Side-chain variants of a minibinder against RNA 2',3'-cyclic phosphodiesterase

The target is RNA 2',3'-cyclic phosphodiesterase, with the sequence: MRCFIGIMLPSELKERLENFKEKLKGLPMKCKFVERENFHICLSFLGEKREEEVRRISDHMDEIARSFEPFEVKIEELKLIPNEKFIRVIAFDVKDKEKMVRLQSEIRKRIGGDSKPPHVTICRVKHIENKQAFLDEVSKLVNEGIGKMEVSKIQLIKSELSRRGPAYSIIHESSLSS

The starting binder, the first reference, is: MTPKEKVKELADKIDDEEAKEFFIELSEDFIEDAEELGFTEEQQKSTFKESYEMYKEKIEVFKLAKKYYEF

Computed backbone of the complex, before any changes:
């Protein structure tokens, strides 16, 4: 099964991201938005895993989670990824992420996978009609913020292709120690 | 030549395995959405060529997009 370790955003922040889409719909581009239910932070992409591997990964996640206390991050600052010359993803950055990066380091050490800089994808860009007009409009949005969230758990998430794109389901969840 | 055949043609010219895998994934994701978003087959093929030229000119920029591109 194709899976990753991550954190699904809380309902309040998913709603704020959903509402933020309206500001992006006015841009001179065609894009595919991430579905409201799919907003997340990826901590480690694991790829294809067998069921016995999933059980082992879940046990390691529990061990890792017990060594971390809940912490807070901020979802803010709009980014064009990888850069203004080749724009494929629009995302929010994750701020105050020092503890999250330490958590990612432990996941990589104990479990493996591909660690990515923390971010929250809002859309995948397919086409930009007028690049300068697009960049001018985006520059007005760059300092937007979504909000703070508590990181109190990490999740093993299965990704399946569906008729509407990826469908995510949580197959294991580990609580950080309080 | 179909959009899928164009993707294969360009992918066969990519020597870096990580870049090749991402080019294929990015292009197939584009094909999935192309009809809904109203792209012709020629527009699709032009888009794949643009991505291929970015790989050739700025491989590190092309690979950076892979780090953030998720499904």
């Amino acid at each position: 099964m194709r899976c990753f370790i991550g954190i699904m955003l809380p309902s309040e922040l998913k709603e704020r991201l959903e509402n933020f889409k309206e500001k992006l719909k006015g841009l001179p581009m065609k894009c595919k938005f991430v579905e409201r239910e799919n907003f997340h932070i990826c901590l480690s992409f694991l790829g294809e895993k067998r069921e016995e591997e999933v059980r082992r990964i879940s046990d390691h996640m529990d061990e890792i989670a017990r060594s971390f206390e809940p912490f807070e991050v901020k979802i803010e600052e709009l980014k064009l990824i990888p850069n203004e010359k080749f724009i494929r993803v629009i995302a929010f950055d994750v701020k105050d992420k020092e503890k999250m990066v330490r958590l990612q380091s432990e996941i990589r050490k104990r479990i493996g996978g591909d660690s990515k800089p923390p971010h929250v994808t809002i859309c995948r860009v397919k086409h930009i009609e007028n690049k300068q007009a697009f960049l001018d409009e985006v520059s007005k949005l760059v300092n937007e913020g979504i909000g703070k969230m508590e990181v109190s758990k990490i999740q093993l998430i299965k990704s399946e292709l569906s008729r509407r794109g990826p469908a995510y389901s949580i197959i294991h969840e580990s609580s950080l120690s309080s | 030549m179909t959009p899928k055949e164009k993707v294969k043609e360009l992918a066969d010219k990519i020597d870096d395995e990580e870049a090749k895998e991402f080019f294929i994934e990015l292009s197939e994701d584009f094909i999935e959405d192309a009809e809904e978003l109203g792209f012709t087959e020629e527009q699709q093929k032009s888009t794949f060529k643009e991505s291929y030229e970015m790989y050739k000119e700025k491989i590190e920029v092309f690979k950076l997009a892979k780090k953030y591109y998720e499904f």

Every structure here, and every gain, loss or lack of change, is computed rather than measured.

The first variant carries E70D, in binder helix 4, where E70 makes a backbone hydrogen bond to target R124. The edit is predicted to be neutral, and the reference stays. The shorter aspartate hydrogen-bonds to target H119 and T121 instead, apparently an even trade of polar contacts.

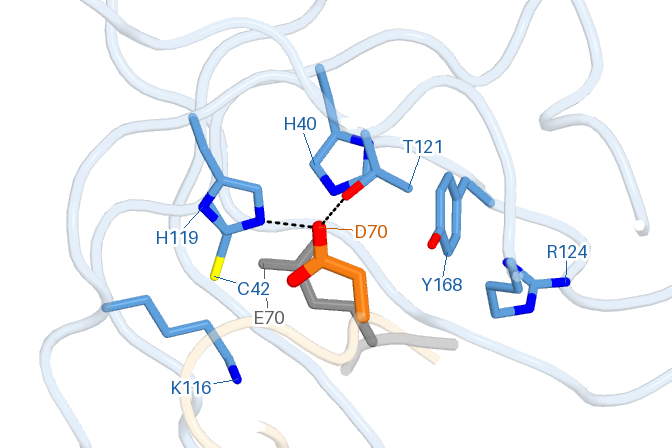
E70D near target H119, T121 and R124, with the old side chain gray, the new one orange and target residues blue. In every panel, a dashed line is a polar contact in that particular model; the text goes by what most predictions agree on, which may be fewer bonds.

F71D changes the binder's terminal residue, which has a backbone hydrogen bond to target Y168. Predicted binding is about the same, so the edit is set aside. D71 forms a salt bridge with target K116 and hydrogen bonds with H119 and R124. Binder L37 loses its backbone bond to target K30, which may offset these gains.

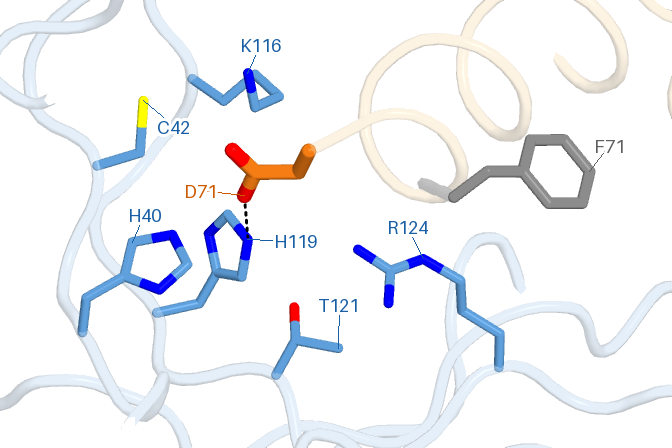
F71D, with the old binder laid onto the new pose, near target K116, H119 and R124.

E70F puts an aromatic ring in place of the glutamate that has the backbone bond to target R124. This variant is a far better predicted binder and becomes the reference. F70 only grazes R124, so its own contacts do not explain the gain. Elsewhere, binder M54 meets target K85, binder K67 pairs with target D114, and binder Y69 rests against target R88. The benefit may come from how the surrounding interface settles.

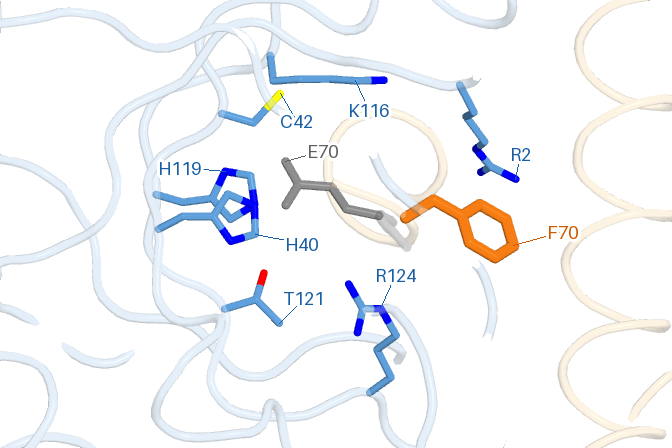
E70F beside target R2, H119 and R124.

F71Q replaces a ring that now lies against target R2, F4, C42, F45 and S159. The prediction is neutral, and the reference keeps F71. Of those partners, glutamine retains only F45. New packing by binder A65, K67 and Y68 may compensate for the others.

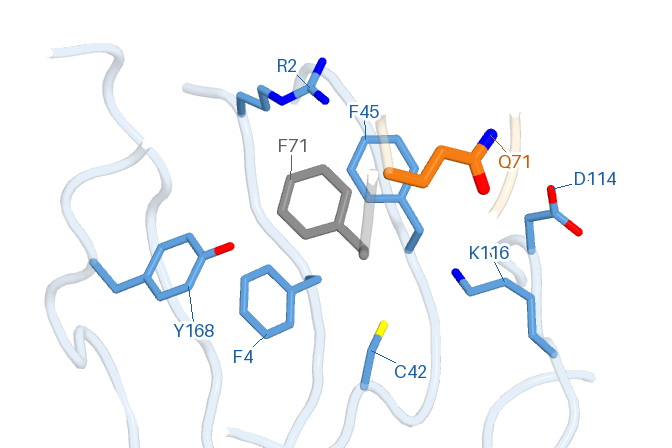
F71Q among target R2, F4, C42 and F45.

In binder helix 4, K67Q removes the charge from a residue that forms a salt bridge with target D114 and touches P117. The result is a poorer predicted binder, and K67 stays. Q67 lies against target F45 and K116 instead. A neutral amide cannot replace the ion pair with D114, a likely source of the loss.

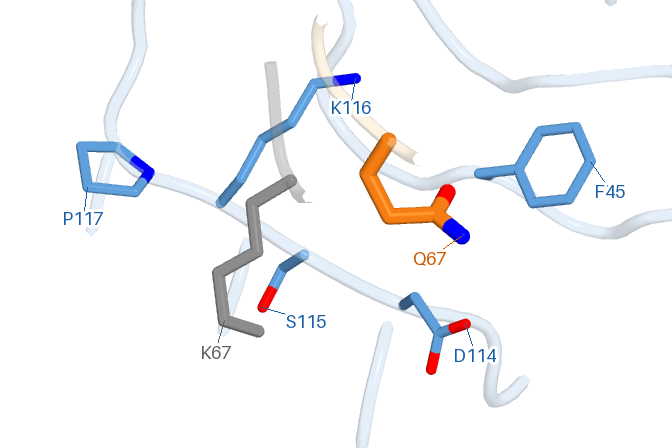
K67Q near target F45, D114, K116 and P117.

A65W enlarges a small helix 4 residue that sits against target P82. It is predicted to be strongly deleterious and is dropped. Tryptophan keeps P82 and reaches target R88, but binder M54 and F62 lose their respective contacts with target K85 and F86. The bulky ring probably pushes the binder off this target loop.

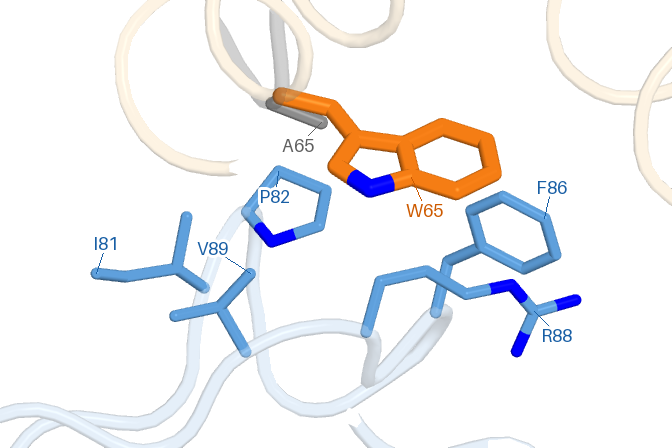
A65W beside target P82, F86 and R88.

Y69F removes the hydroxyl from a helix 4 tyrosine that contacts target R88, V89 and R124, with a backbone bond to R124 and a hydrogen bond to K126. Predicted binding falls sharply, so Y69 is retained. F69 keeps only the packing against R124. The hydroxyl's bond to K126 plausibly holds the ring in place for its other contacts.

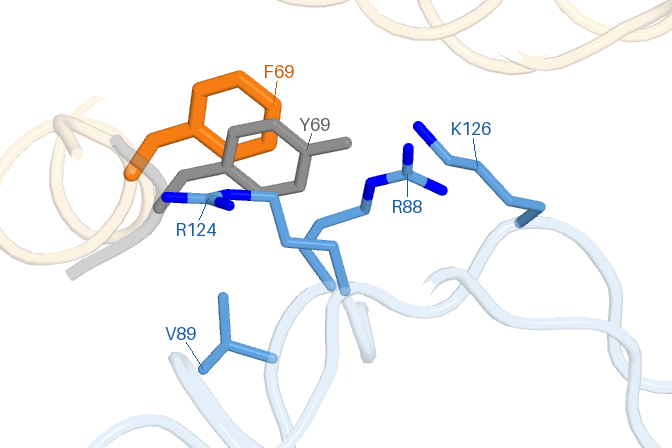
Y69F with target R88, V89, R124 and K126.

F39I edits the binder loop after helix 2, where F39 touches target K30, K126 and H127. The edit is predicted to be beneficial and joins E70F in the reference. Isoleucine keeps the same partners, while binder Q43 gains contact with target H127. A smaller hydrophobic side chain may let helix 3 come closer.

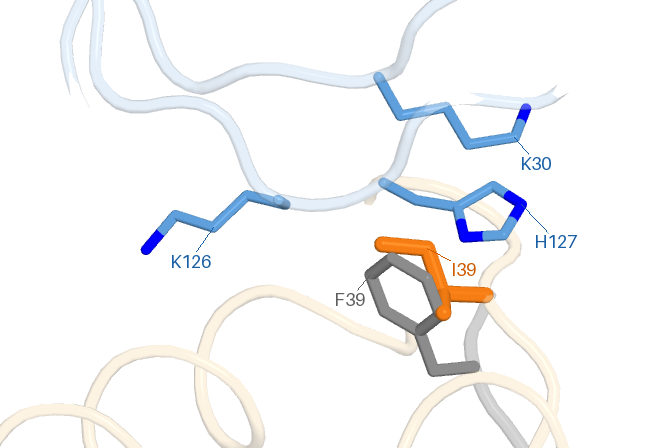
F39I against target K30, K126 and H127.

In binder helix 3, S51V replaces a serine that touches target F86 and hydrogen-bonds to R88. This is a much poorer predicted binder, and the reference is unchanged. Valine still touches F86 but has no hydroxyl for R88, and binder E50 also loses its salt bridge to that arginine. The branched, nonpolar side chain may displace R88 from its polar surroundings.

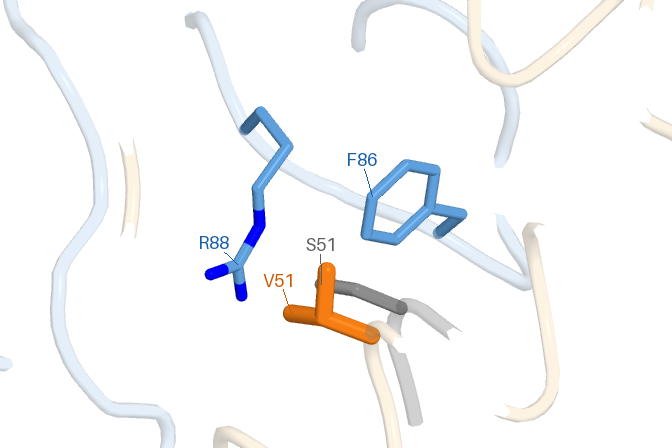
S51V beside target F86 and R88.

L37E introduces a charge in binder helix 2, where leucine nestles against target K30, C31 and K126 and makes a backbone bond to K30. The predicted effect is strongly deleterious, and L37 stays. Only the backbone bond survives, and binder I39 loses contact with target K126. Despite its lysines, this patch seems to favor a nonpolar partner, probably for their hydrocarbon stems.

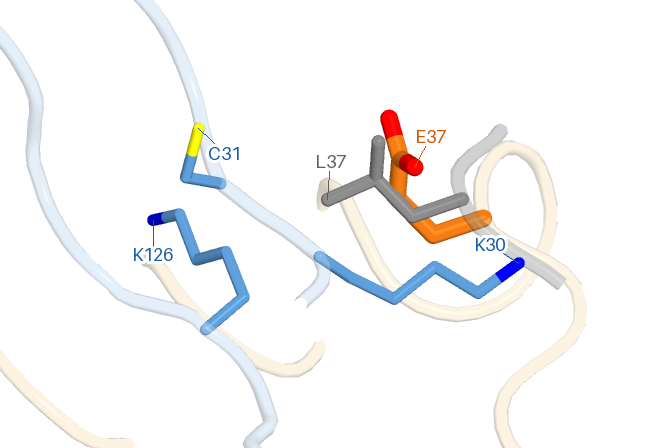
L37E near target K30, C31 and K126.

Y69W puts a larger ring in place of the tyrosine that lies against target R88, V89 and R124 and hydrogen-bonds to K126. The variant is a far poorer predicted binder and is not kept. Tryptophan holds R88 and R124 but loses V89 and the K126 bond. Phenylalanine loses these too, suggesting that the site depends on tyrosine's particular shape and hydroxyl.

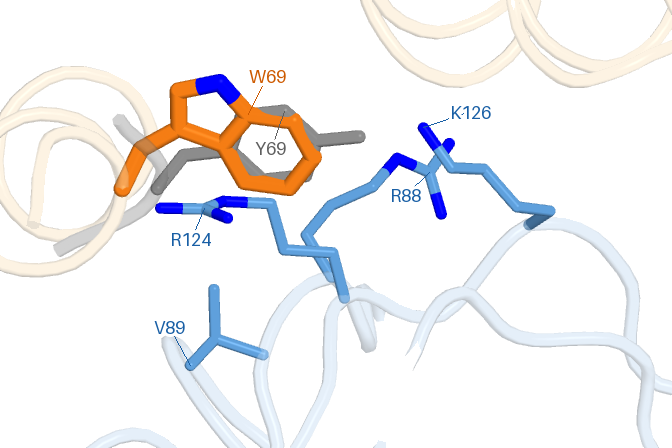
Y69W with target R88, V89, R124 and K126.

F71Q is now made on the reference containing I39, where F71 contacts target R2, F4, C42, F45 and S159 and has a backbone bond to H40. Here it is predicted to be beneficial and is carried forward. Q71 touches only F45, but binder Q43 and T47 gain hydrogen bonds to target E129 and H127, respectively, and binder A65 reaches target F86. Some contacts lapse, including the bond from binder S51 to target R88, so that bond alone seems dispensable. The benefit probably reflects a shift across the interface that depends on the residue at binder position 39.

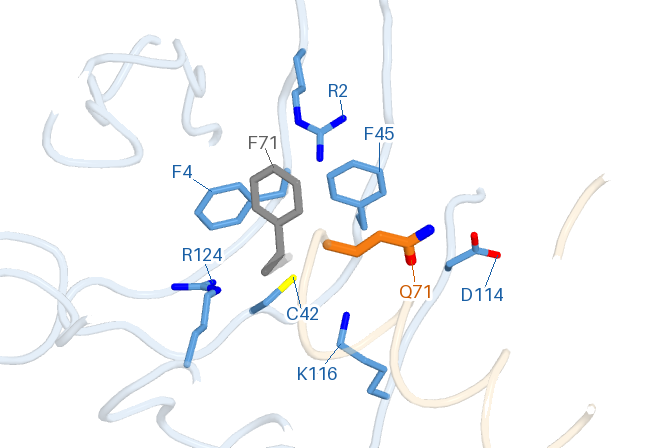
F71Q among target R2, F4, C42 and F45.

Q43E makes an acid of the helix 3 glutamine that touches target H127 and hydrogen-bonds to E129. Predicted binding hardly changes, and Q43 remains. Glutamate keeps the H127 contact and loses the E129 bond, which therefore appears to contribute little.

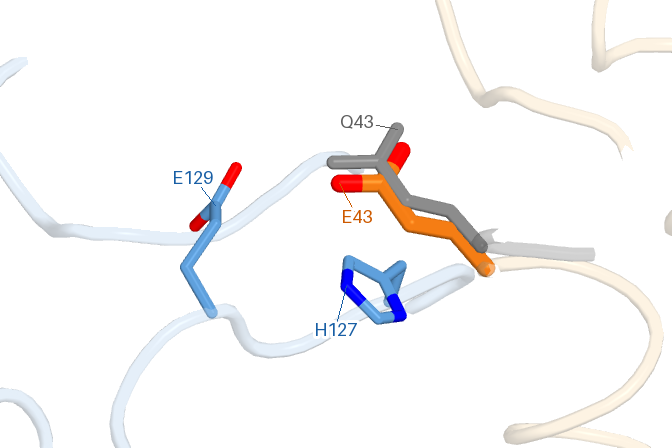
Q43E beside target H127 and E129.

Y68F takes the hydroxyl off a helix 4 ring resting against target I81, K116 and H119. The edit is predicted to be neutral and is not adopted. Phenylalanine keeps the same partners, so the ring seems sufficient here, unlike at binder position 69.

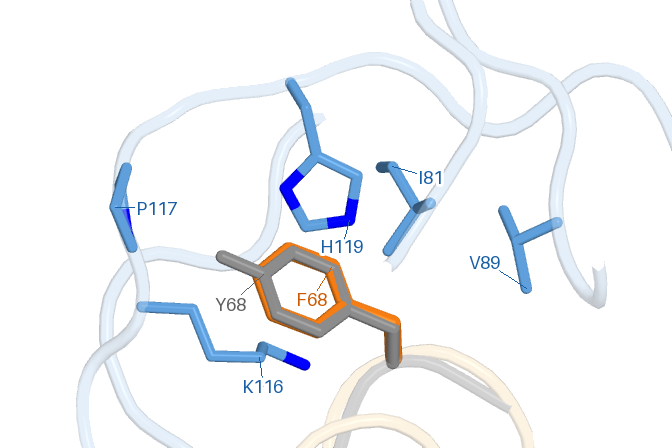
Y68F against target I81, K116 and H119.

F62D swaps a helix 4 phenylalanine, packed against target F86, for a short acid. A much poorer predicted binder results, and F62 is retained. D62 finds no stable partner on the target, and binder S51 also loses contact with F86. Removing the aromatic contact likely loosens the hydrophobic packing around this target residue.

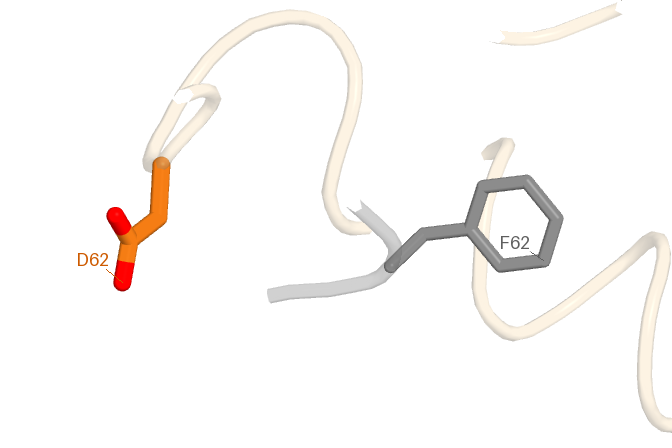
F62D, with the old binder laid onto the new pose and no target residue close enough to be drawn.

Q43H places a ring where binder glutamine contacts target H127 and bonds to E129. It is predicted to be strongly deleterious, leaving the reference as it is. Histidine keeps H127 and loses E129, but so does the tolerated glutamate. The likelier cause is that the ring disturbs other contacts, since binder T47 loses its bond to target H127 and binder F30 separates from target R88.

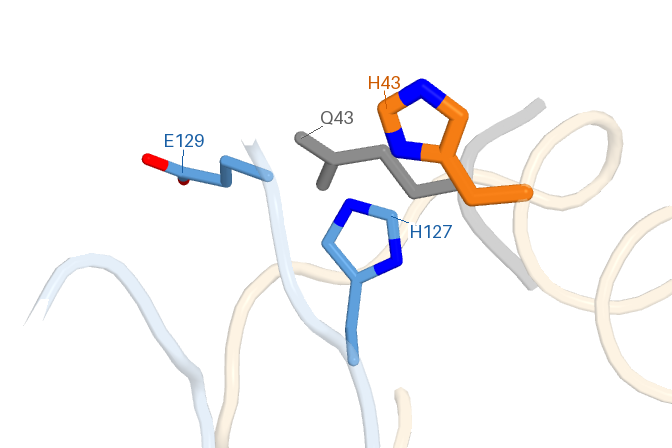
Q43H beside target H127 and E129.

The best design of the series carries E70F, F39I and F71Q. It is a far better predicted binder than the start, with a confidently modelled interface. Its sequence is: MTPKEKVKELADKIDDEEAKEFFIELSEDFIEDAEELGITEEQQKSTFKESYEMYKEKIEVFKLAKKYYFQ

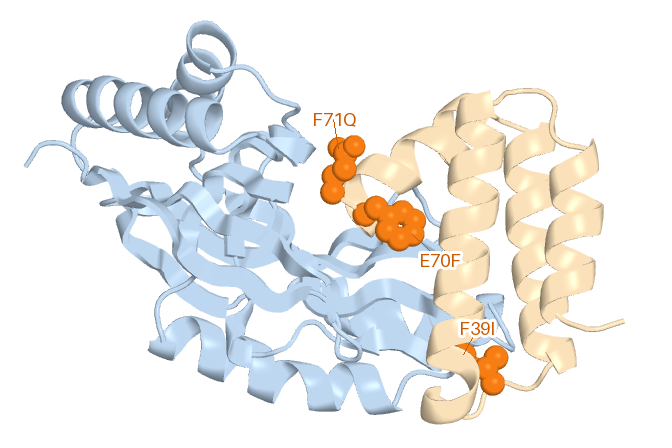
The final complex, with the target pale blue, the binder pale orange and the side chains changed by F39I, E70F and F71Q as orange spheres.

The predictions favor a binder whose helix 4 presents aromatic rings to the target: F62 against target F86, tyrosine or phenylalanine at 68 against target I81 and H119, and tyrosine at 69, reaching target V89 and K126. On the same helix they favor a small residue at 65, lysine over glutamine at 67, and phenylalanine over an acid at 70. Glutamine at 71 helps only once I39 is present.

Around target K30 and K126, the predictions favor aliphatic binder residues, L37 and I39, while binder D29, D33 and E36, left unedited, supply salt bridges to target K32 and K126. In binder helix 3, serine suits position 51, and glutamine or glutamate suits 43. The changes to avoid in the binder are acids at the hydrophobic positions 37 and 62, valine at 51, tryptophan at 65, histidine at 43, and phenylalanine or tryptophan at 69.